Nanobody substitutions against a Roseateles SCP domain-containing protein

The starting design is a nanobody (VHH) that lays its CDR3 along a strand of an SCP domain-containing protein from Roseateles, with framework and CDR1 side chains resting on nearby helices and loops.

Target sequence: MRSPMKRPHFFFSRARSAWRLLGRWSLVLPMAGLGLALAQAAEAGAAKSCPSEAELRAELARLNAFRALPQSCGAHRLPAAPALRWDARLEASALAFASELSHGDQISHRGLKGSSLRQRFHQSGYVMRRAGENLAAGQESLDEVLATWTLSASHCENLMQAEFIDAGLACVVGPGRYDRYWVLHLGRPVEP

Starting nanobody: EVQLVESGGGVVQPGGSLRLSCAASGFTFRIVEMYWYRQAAGIERELIASIDIDGSAEYVDSVKGRFTISRDNSENTMYLQMNSLRAEDTGLYYCAADKDRYNESVITAYWGQGTLVTVSS

Computed backbone of the complex, before any changes:
Amino acid sequence: MRSPMKRPHFFFSRARSAWRLLGRWSLVLPMAGLGLALAQAAEAGAAKSCPSEAELRAELARLNAFRALPQSCGAHRLPAAPALRWDARLEASALAFASELSHGDQISHRGLKGSSLRQRFHQSGYVMRRAGENLAAGQESLDEVLATWTLSASHCENLMQAEFIDAGLACVVGPGRYDRYWVLHLGRPVEP
Amino acid sequence: EVQLVESGGGVVQPGGSLRLSCAASGFTFRIVEMYWYRQAAGIERELIASIDIDGSAEYVDSVKGRFTISRDNSENTMYLQMNSLRAEDTGLYYCAADKDRYNESVITAYWGQGTLVTVSS
Repeated sequence: MRSPMKRPHFFFSRARSAWRLLGRWSLVLPMAGLGLALAQAAEAGAAKSCPSEAELRAELARLNAFRALPQSCGAHRLPAAPALRWDARLEASALAFASELSHGDQISHRGLKGSSLRQRFHQSGYVMRRAGENLAAGQESLDEVLATWTLSASHCENLMQAEFIDAGLACVVGPGRYDRYWVLHLGRPVEP
Repeated sequence: EVQLVESGGGVVQPGGSLRLSCAASGFTFRIVEMYWYRQAAGIERELIASIDIDGSAEYVDSVKGRFTISRDNSENTMYLQMNSLRAEDTGLYYCAADKDRYNESVITAYWGQGTLVTVSS
């Protein structure tokens, strides 16, 4: 049943998000200023920065909206899955691995010194019954990352696994050739 | 069907020894890394030792020098020799293994039911 292991090198989609640029050079009104400020902050950081921790945590709601409906992952129809909760241990493990991948200029589920996904979860203190990992590199935004994962059969299947109840997401800008390295860790603890 | 069955737990005085066994079935034991975890009352399980397919072992500091993990691939069994036992070693001891270890993006852990070790005077 399990899809073959693939390292996710993928094409960037620029179909993302004119709406993230809500500041269509439009004027700063106080209420529109909040929307424009957010869009301007995202635009100001687009070339060399990652989303803030708050933005990464907020992305969980979009993952959960995706999981709440049945999905087709390639040819595989999957039922709706329970909501994920943000988990600080998985955030820490995702951040540590994103940093490792960026400094090693690598896209692989195997760490630079051979670490496995279990070992990386263990290092964060997450005692898992099930662990999952989606990787991306080079995408300039959360929208591009999620679009890429939801359109890739194997990444989509990881997103839709019903046993996962916890998640952490990280993005690192570093010396690697792709600039931004993204790690999503998904988990089910041995005792929820 | 994967099964992990721990045995060898019991009551022992401080300074004593116990040997735990984990009998495995339903997978190819010799190609799977194996683990011992411990759970004291009110605390999450903690990893205490691991043994890779080549017999390489790793331990947490609290058990180094007192505990020895080993495996017998012909018997599909992992062991934990526990010496110089202390009150803080009291707890449920679990063995664990990962399904599809070579699938690097998704791992499912299998767990035994646990064997109770009580260190009391």

Numbering runs sequentially along each chain and follows no antibody scheme. All structures and effects on binding described here are computed, not measured.

In CDR3, Ser105, Ile107 and Ala109 pair backbone to backbone with target Glu133, Ala131 and Arg129. Binder Tyr35, Tyr37 and Asp98 gather around target Arg118, and binder Trp111 lies against target Val127 and Val190. Salt bridges join binder Glu44, Arg45 and Glu104 to target Arg89, Glu191 and Arg110, respectively.

Each mutant is made from, and compared with, the reference, meaning the best design up to that point. Substitutions are always in the binder.

1. Tyr102→Gly/Asn103→Asp improves the modelled interface greatly, and this mutant becomes the reference. Neither original residue holds a lasting contact, and Asp103 only grazes target His109. The gains lie nearby: binder Arg101 now hydrogen-bonds to target Asn158 and binder Val106 rests on target Arg130, although binder Glu104 stops packing against target His109. Glycine may let the loop turn more easily, and aspartate may suit this basic surface, but their effects cannot be separated.

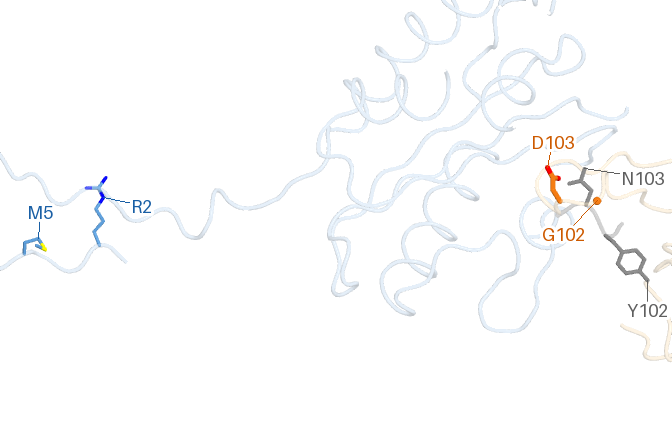
Asn103→Asp/Tyr102→Gly, with old side chains in gray, new ones in orange, and target Arg2 and Met5 in blue. The close-ups each come from a single predicted structure, whose polar contacts are dashed; the text follows the consensus of the predictions, so the two can differ.

2. With Arg101→Tyr/Asp103→Leu/Ile107→Asn, the modelled interface deteriorates sharply. The mutant cannot be placed reliably, so only the old contacts offer clues. Ile107 sits against target Leu117 and Met128, a hydrophobic patch that would probably suit asparagine poorly. The arginine that bonds to target Asn158 and the charge of Asp103 also disappear, and either loss could contribute.

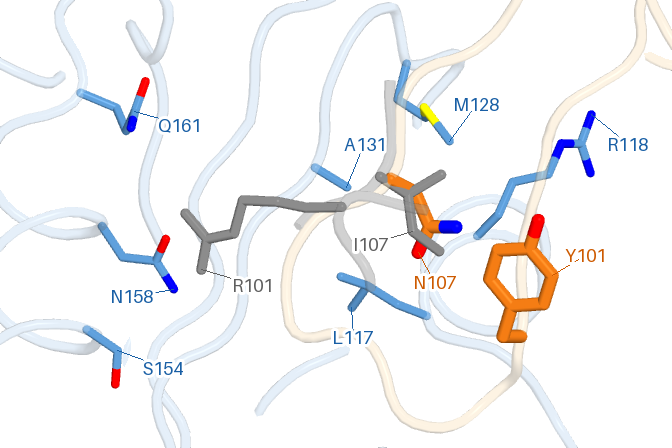
Ile107→Asn/Arg101→Tyr, with target residues including Leu117, Met128 and Asn158.

3. Glu33→Thr leaves the modelled interface essentially unchanged, and the reference stays. This CDR1 glutamate only brushes target Gln119, and threonine finds no lasting partner, so little appears to be lost or gained.

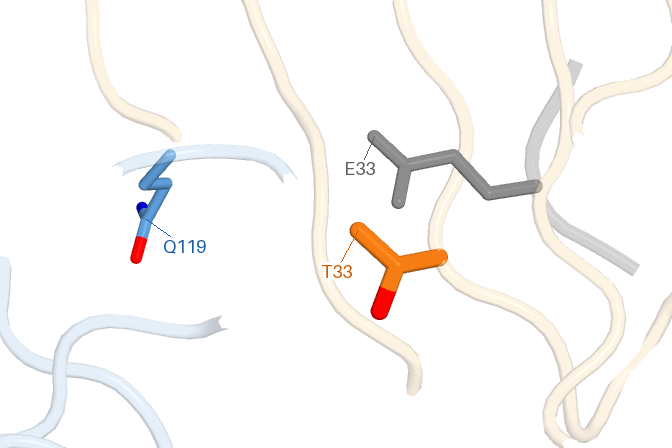
Glu33→Thr, shown with target Gln119.

4. Ser105→Asn/Ala109→Phe causes a large deterioration, with no dependable model of the complex. In the reference, both small residues pair with the target backbone, Ser105 lying against target His109 and Ala109 against target Met128 and Arg129. Larger side chains may obstruct that close approach at either site.

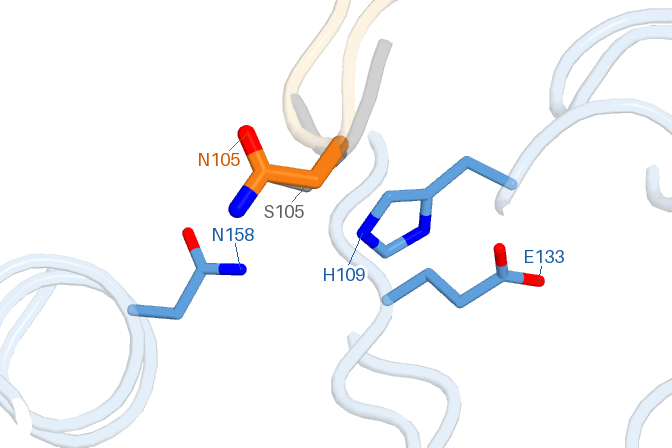
Ser105→Asn with target His109, Glu133 and Asn158.

5. The modelled interface deteriorates with Thr108→Asp. A hydrogen bond to target Arg130 becomes a salt bridge, but binder Arg101 loses its bond to target Asn158. The new charge pair may fail to repay that loss and the cost of stripping water from a carboxylate.

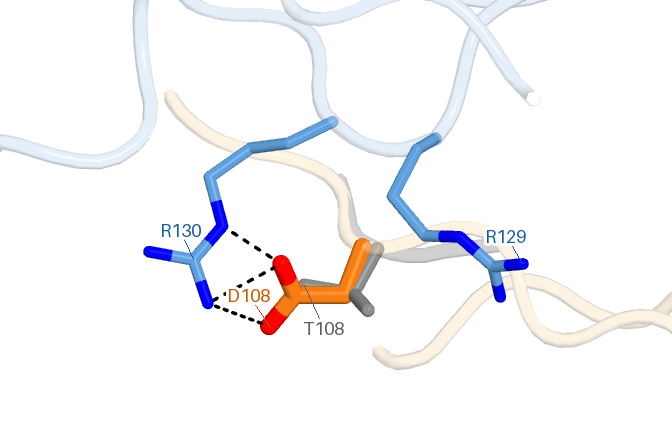
Thr108→Asp with target Arg129 and Arg130.

6. Tyr35→Gly/Arg101→Lys/Ser105→Arg makes the modelled interface deteriorate severely. The binder's placement becomes uncertain. The substitutions remove a ring from target Arg118, shorten the side chain reaching target Asn158, and put a long cation where serine fits beside target His109. Crowding at binder position 105 is plausible, though it is not tested alone here.

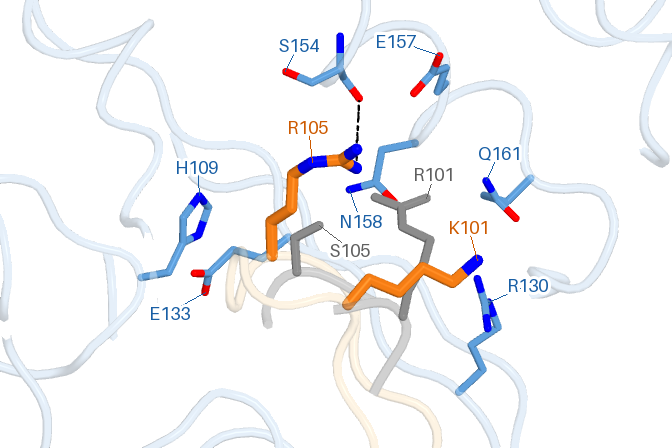
Ser105→Arg/Arg101→Lys, with target residues including His109, Glu133 and Asn158.

7. After Val106→Tyr, the modelled interface is about as good as before, and valine is retained. Tyrosine extends the packing from target Arg130 to Gln161 and Phe164, and hydrogen-bonds to the first two. The binder also shifts, bringing its Leu47 backbone into a hydrogen bond with target His122 and its Arg101 into a salt bridge with target Glu157. The contacts do not explain why these additions bring no net benefit.

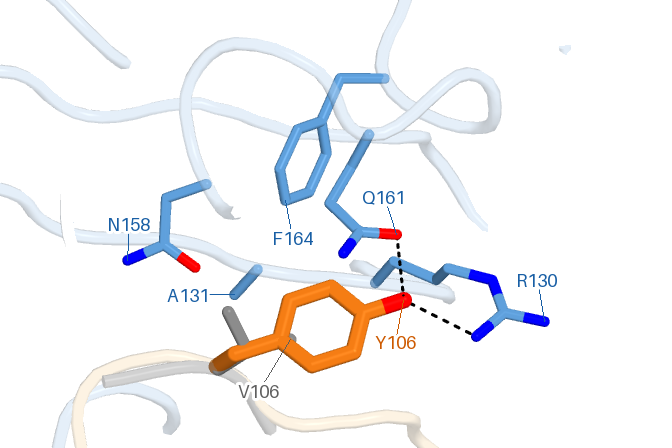
Val106→Tyr with target Arg130, Gln161 and Phe164, the old binder superimposed on the new pose.

8. Glu33→Leu brings a large deterioration of the modelled interface. Like threonine, leucine gives up the faint contact with target Gln119. Here, however, binder Arg101 also loses its hydrogen bond to target Asn158, and binder Glu104 its salt bridge to target Arg110. Since threonine removes the same charge harmlessly, an indirect disturbance of CDR3 by leucine seems the likelier cause.

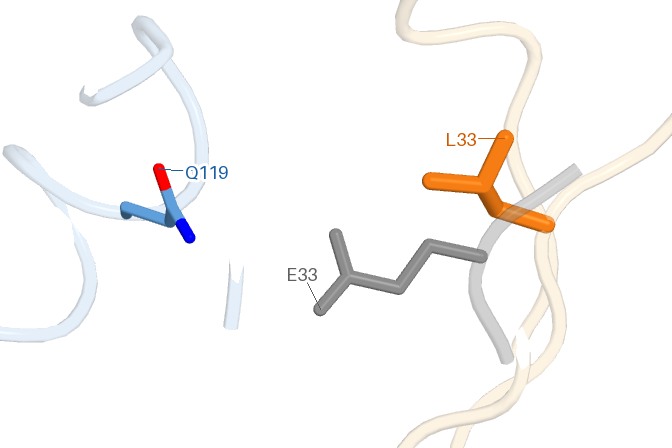
Glu33→Leu, shown with target Gln119.

9. With Glu33→His/Ala96→Tyr/Val106→Glu, the modelled interface improves, and all three substitutions pass into the reference. Glu106 replaces simple packing on target Arg130 with a salt bridge, hydrogen-bonds to target Gln161 and touches target Phe164. Tyr96 lies against target Arg118 and His122, where alanine scarcely reached, while His33 has no lasting partner. Binder Tyr37 takes over from Leu47 at target His122, and binder Arg101 gains a bond to the backbone of target Ser154, though the salt bridge to target Arg89 is lost. Charge matching and better filling may both help, but neither is isolated.

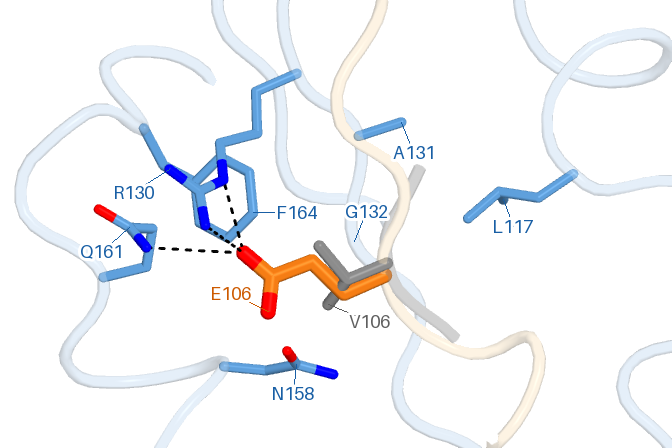
Val106→Glu, with target residues including Arg130, Gln161 and Phe164.

10. Tyr35→Leu/Tyr96→Asn/Arg101→Glu leads to a steep deterioration. The aromatic packing against target Arg118 and His122 gives way, with Leu35 only skimming the histidine and Asn96 making no stable contact. In a shifted pose, Glu101 pairs with target Arg118, abandoning the arginine's links to target Ser154, Glu157 and Asn158. Binder Arg45 also comes close to the like-charged target Arg129, which probably adds to the cost.

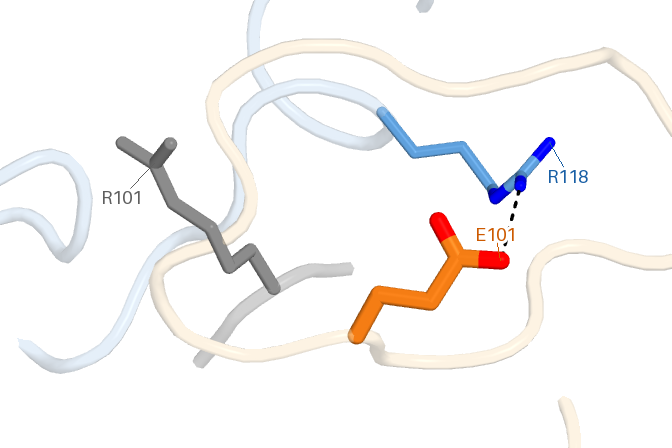
Arg101→Glu with target Arg118, the old binder superimposed on the new pose.

11. The modelled interface deteriorates greatly with Asp103→Trp/Ser105→Val/Ile107→Ala. No trustworthy pose emerges. Alanine probably cannot fill the space Ile107 occupies among target Leu117, Arg118, Met128 and Ala131, and valine lacks the hydroxyl that serine offers target Asn158. Tryptophan also adds bulk at a lightly touching loop position, so the cause remains unresolved.

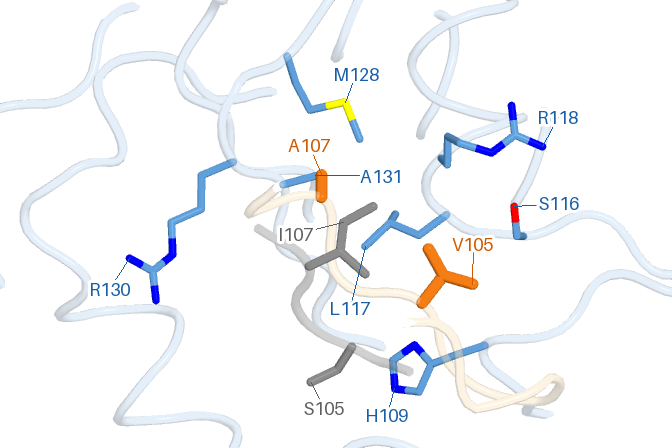
Ser105→Val/Ile107→Ala overlaid on the earlier design's pose, with target residues including His109, Leu117 and Met128.

12. Arg101→Ser/Ala109→Trp produces a severe deterioration, leaving the binding mode undefined. Serine is probably too short to reproduce the arginine's bonds to target Ser154, Glu157 and Asn158. Tryptophan may also be too large for the place where alanine meets target Met128 and Arg129.

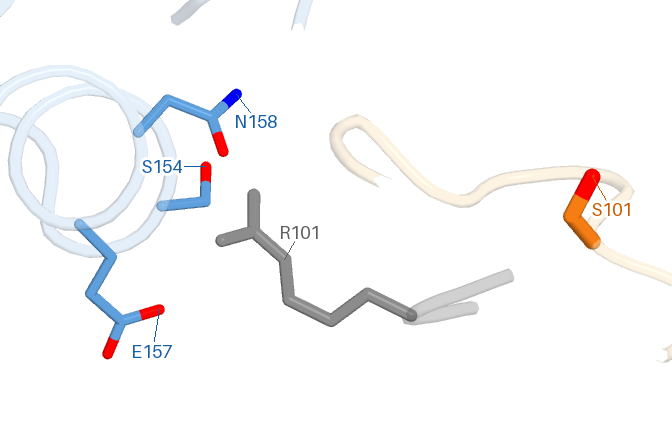
Arg101→Ser overlaid on the earlier design's pose, with target Ser154, Glu157 and Asn158.

13. With Val32→Thr/Ala109→Val, the modelled interface deteriorates sharply. Binder position 32 makes no lasting contact in either form. Val109 keeps alanine's contacts with target Met128 and Arg129, but binder Tyr96 lifts off target His122 and binder Ile107 off target Leu117. The branched side chain may displace its neighbours, although an effect of Thr32 within the binder cannot be excluded.

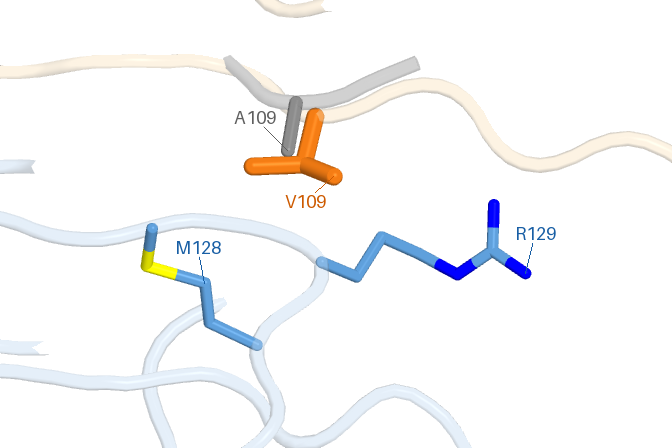
Ala109→Val with target Met128 and Arg129.

14. Ser105→Val alone makes the modelled interface deteriorate greatly. The backbone bonds and the packing against target His109 survive. What goes is the side-chain hydrogen bond to target Asn158, along with the bond from binder Arg101 to target Ser154. This suggests that the site favors serine's hydroxyl, its small size, or both.

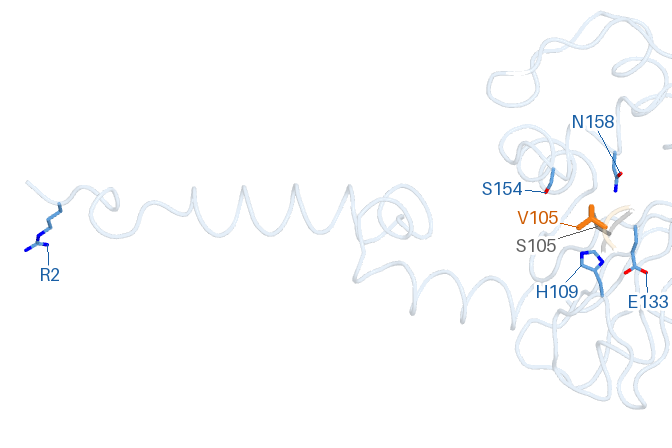
Ser105→Val, with target residues including His109, Ser154 and Asn158.

15. Under Asp98→Glu/Glu106→Met/Ile107→Tyr, the modelled interface deteriorates. The longer Glu98 gains a salt bridge to target Arg118, but Met106 trades the one to target Arg130 for packing against target Asn158, Gln161 and Phe164. Tyr107 keeps its backbone pairing and its contact with target Leu117, yet no longer rests on target Arg118 or Met128. Together, the losses appear to outweigh the gains.

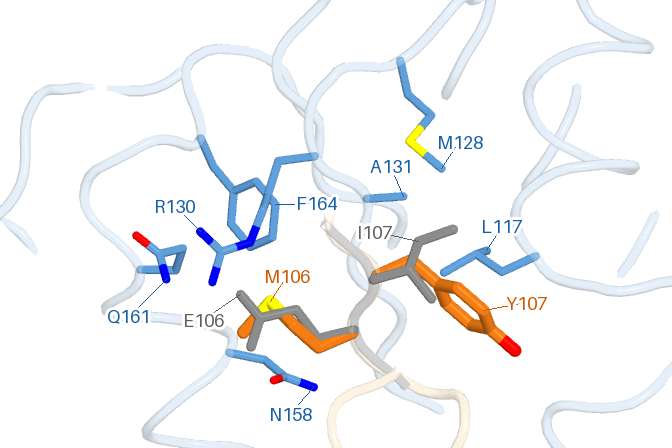
Glu106→Met/Ile107→Tyr, with target residues including Leu117, Met128, Arg130 and Phe164.

16. Tyr96→Met/Asp98→Gly/Glu104→Asp results in a large deterioration. Met96 hardly reaches target Arg118 and leaves target His122, while Gly98 makes no lasting contact. Asp104 preserves the salt bridge to target Arg110 but not the packing on target His109. Binder Arg101 also loses its bonds to target Ser154 and Asn158, so the damage may be spread over several sites.

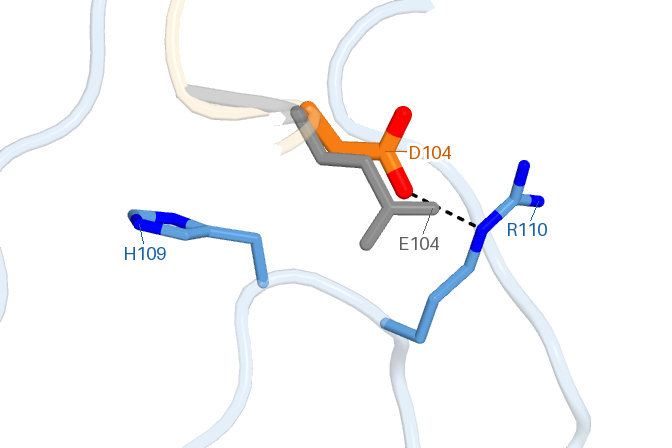
Glu104→Asp with target His109 and Arg110.

17. Tyr35→Ser improves the modelled interface, and the mutant becomes the reference. The ring that lay against target Arg118 is gone, and serine makes no stable contact itself. The binder shifts so that its His33 packs against and hydrogen-bonds to that arginine, and its Glu44 regains the salt bridge to target Arg89. Binder Tyr37 loses contacts with target Arg118 and His122, as binder Arg45 does with target Val127. The benefit seems to come from making room for a different fit.

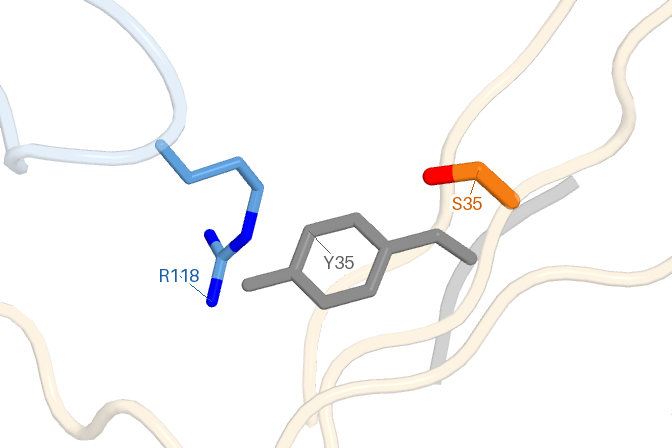
Tyr35→Ser, shown with target Arg118.

18. With His33→Asp, the modelled interface deteriorates severely. Aspartate forms a salt bridge to target Arg118 but loses histidine's packing there. The backbones of binder Asp100 and Arg101 also release target Arg118 and Arg110, respectively. Several earlier contacts return, including binder Tyr96 on target Arg118, apparently without compensating. In this pose, a ring that can hydrogen-bond seems more useful than an opposite charge.

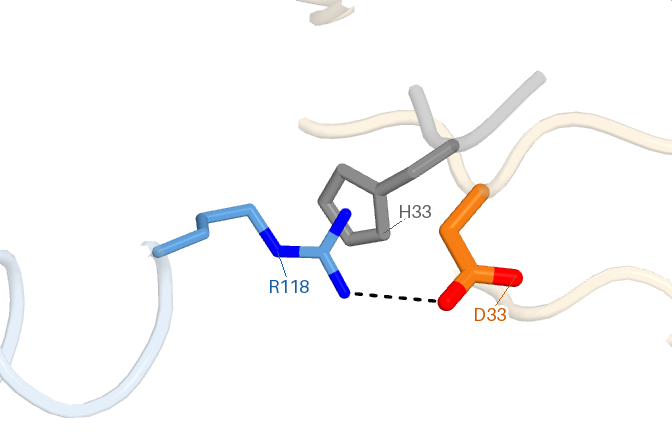
His33→Asp, shown with target Arg118.

The best design overall is mutant 17, which carries Glu33→His/Tyr35→Ser/Ala96→Tyr/Tyr102→Gly/Asn103→Asp/Val106→Glu. Its interface is confidently predicted and, as modelled, greatly improved over the start.

Final nanobody: EVQLVESGGGVVQPGGSLRLSCAASGFTFRIVHMSWYRQAAGIERELIASIDIDGSAEYVDSVKGRFTISRDNSENTMYLQMNSLRAEDTGLYYCYADKDRGDESEITAYWGQGTLVTVSS

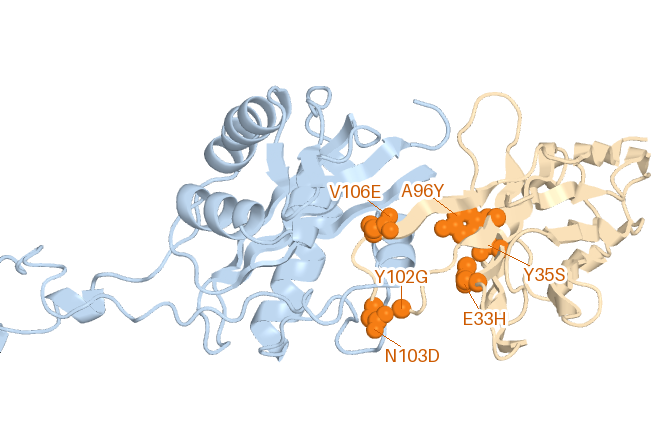
The whole final complex, with the target in pale blue, the binder in pale orange and the side chains that differ from the start as orange spheres.

The predictions favor a binder that pairs its CDR3 backbone with target Arg129, Ala131 and Glu133. Along that stretch of the binder, they prefer a small, polar serine at 105, isoleucine at 107 against target Leu117 and Met128, and a compact alanine at 109. Of these, only the serine preference rests on a single substitution. Binder Trp111 and Arg45 extend the interface over target Val190, though neither is varied.

Around this core, the predictions favor acidic side chains facing the target's arginines. In the final model, binder Glu44, Asp98 and Glu106 meet target Arg89, Arg118 and Arg130, while binder Asp103, next to the flexible Gly102, meets target Arg2 and Arg110. Target Arg118 is best served by binder His33 combined with a small residue at 35. Binder Arg101 appears worth keeping, although it is only ever replaced alongside other residues.

The models argue against added bulk at binder positions 105 and 109, against replacing Ile107, and against leucine or aspartate at 33. They also caution against counting on an extra salt bridge: aspartates at binder positions 33 and 108 each form one, yet hydrogen bonds elsewhere in CDR3 are lost and predicted binding worsens.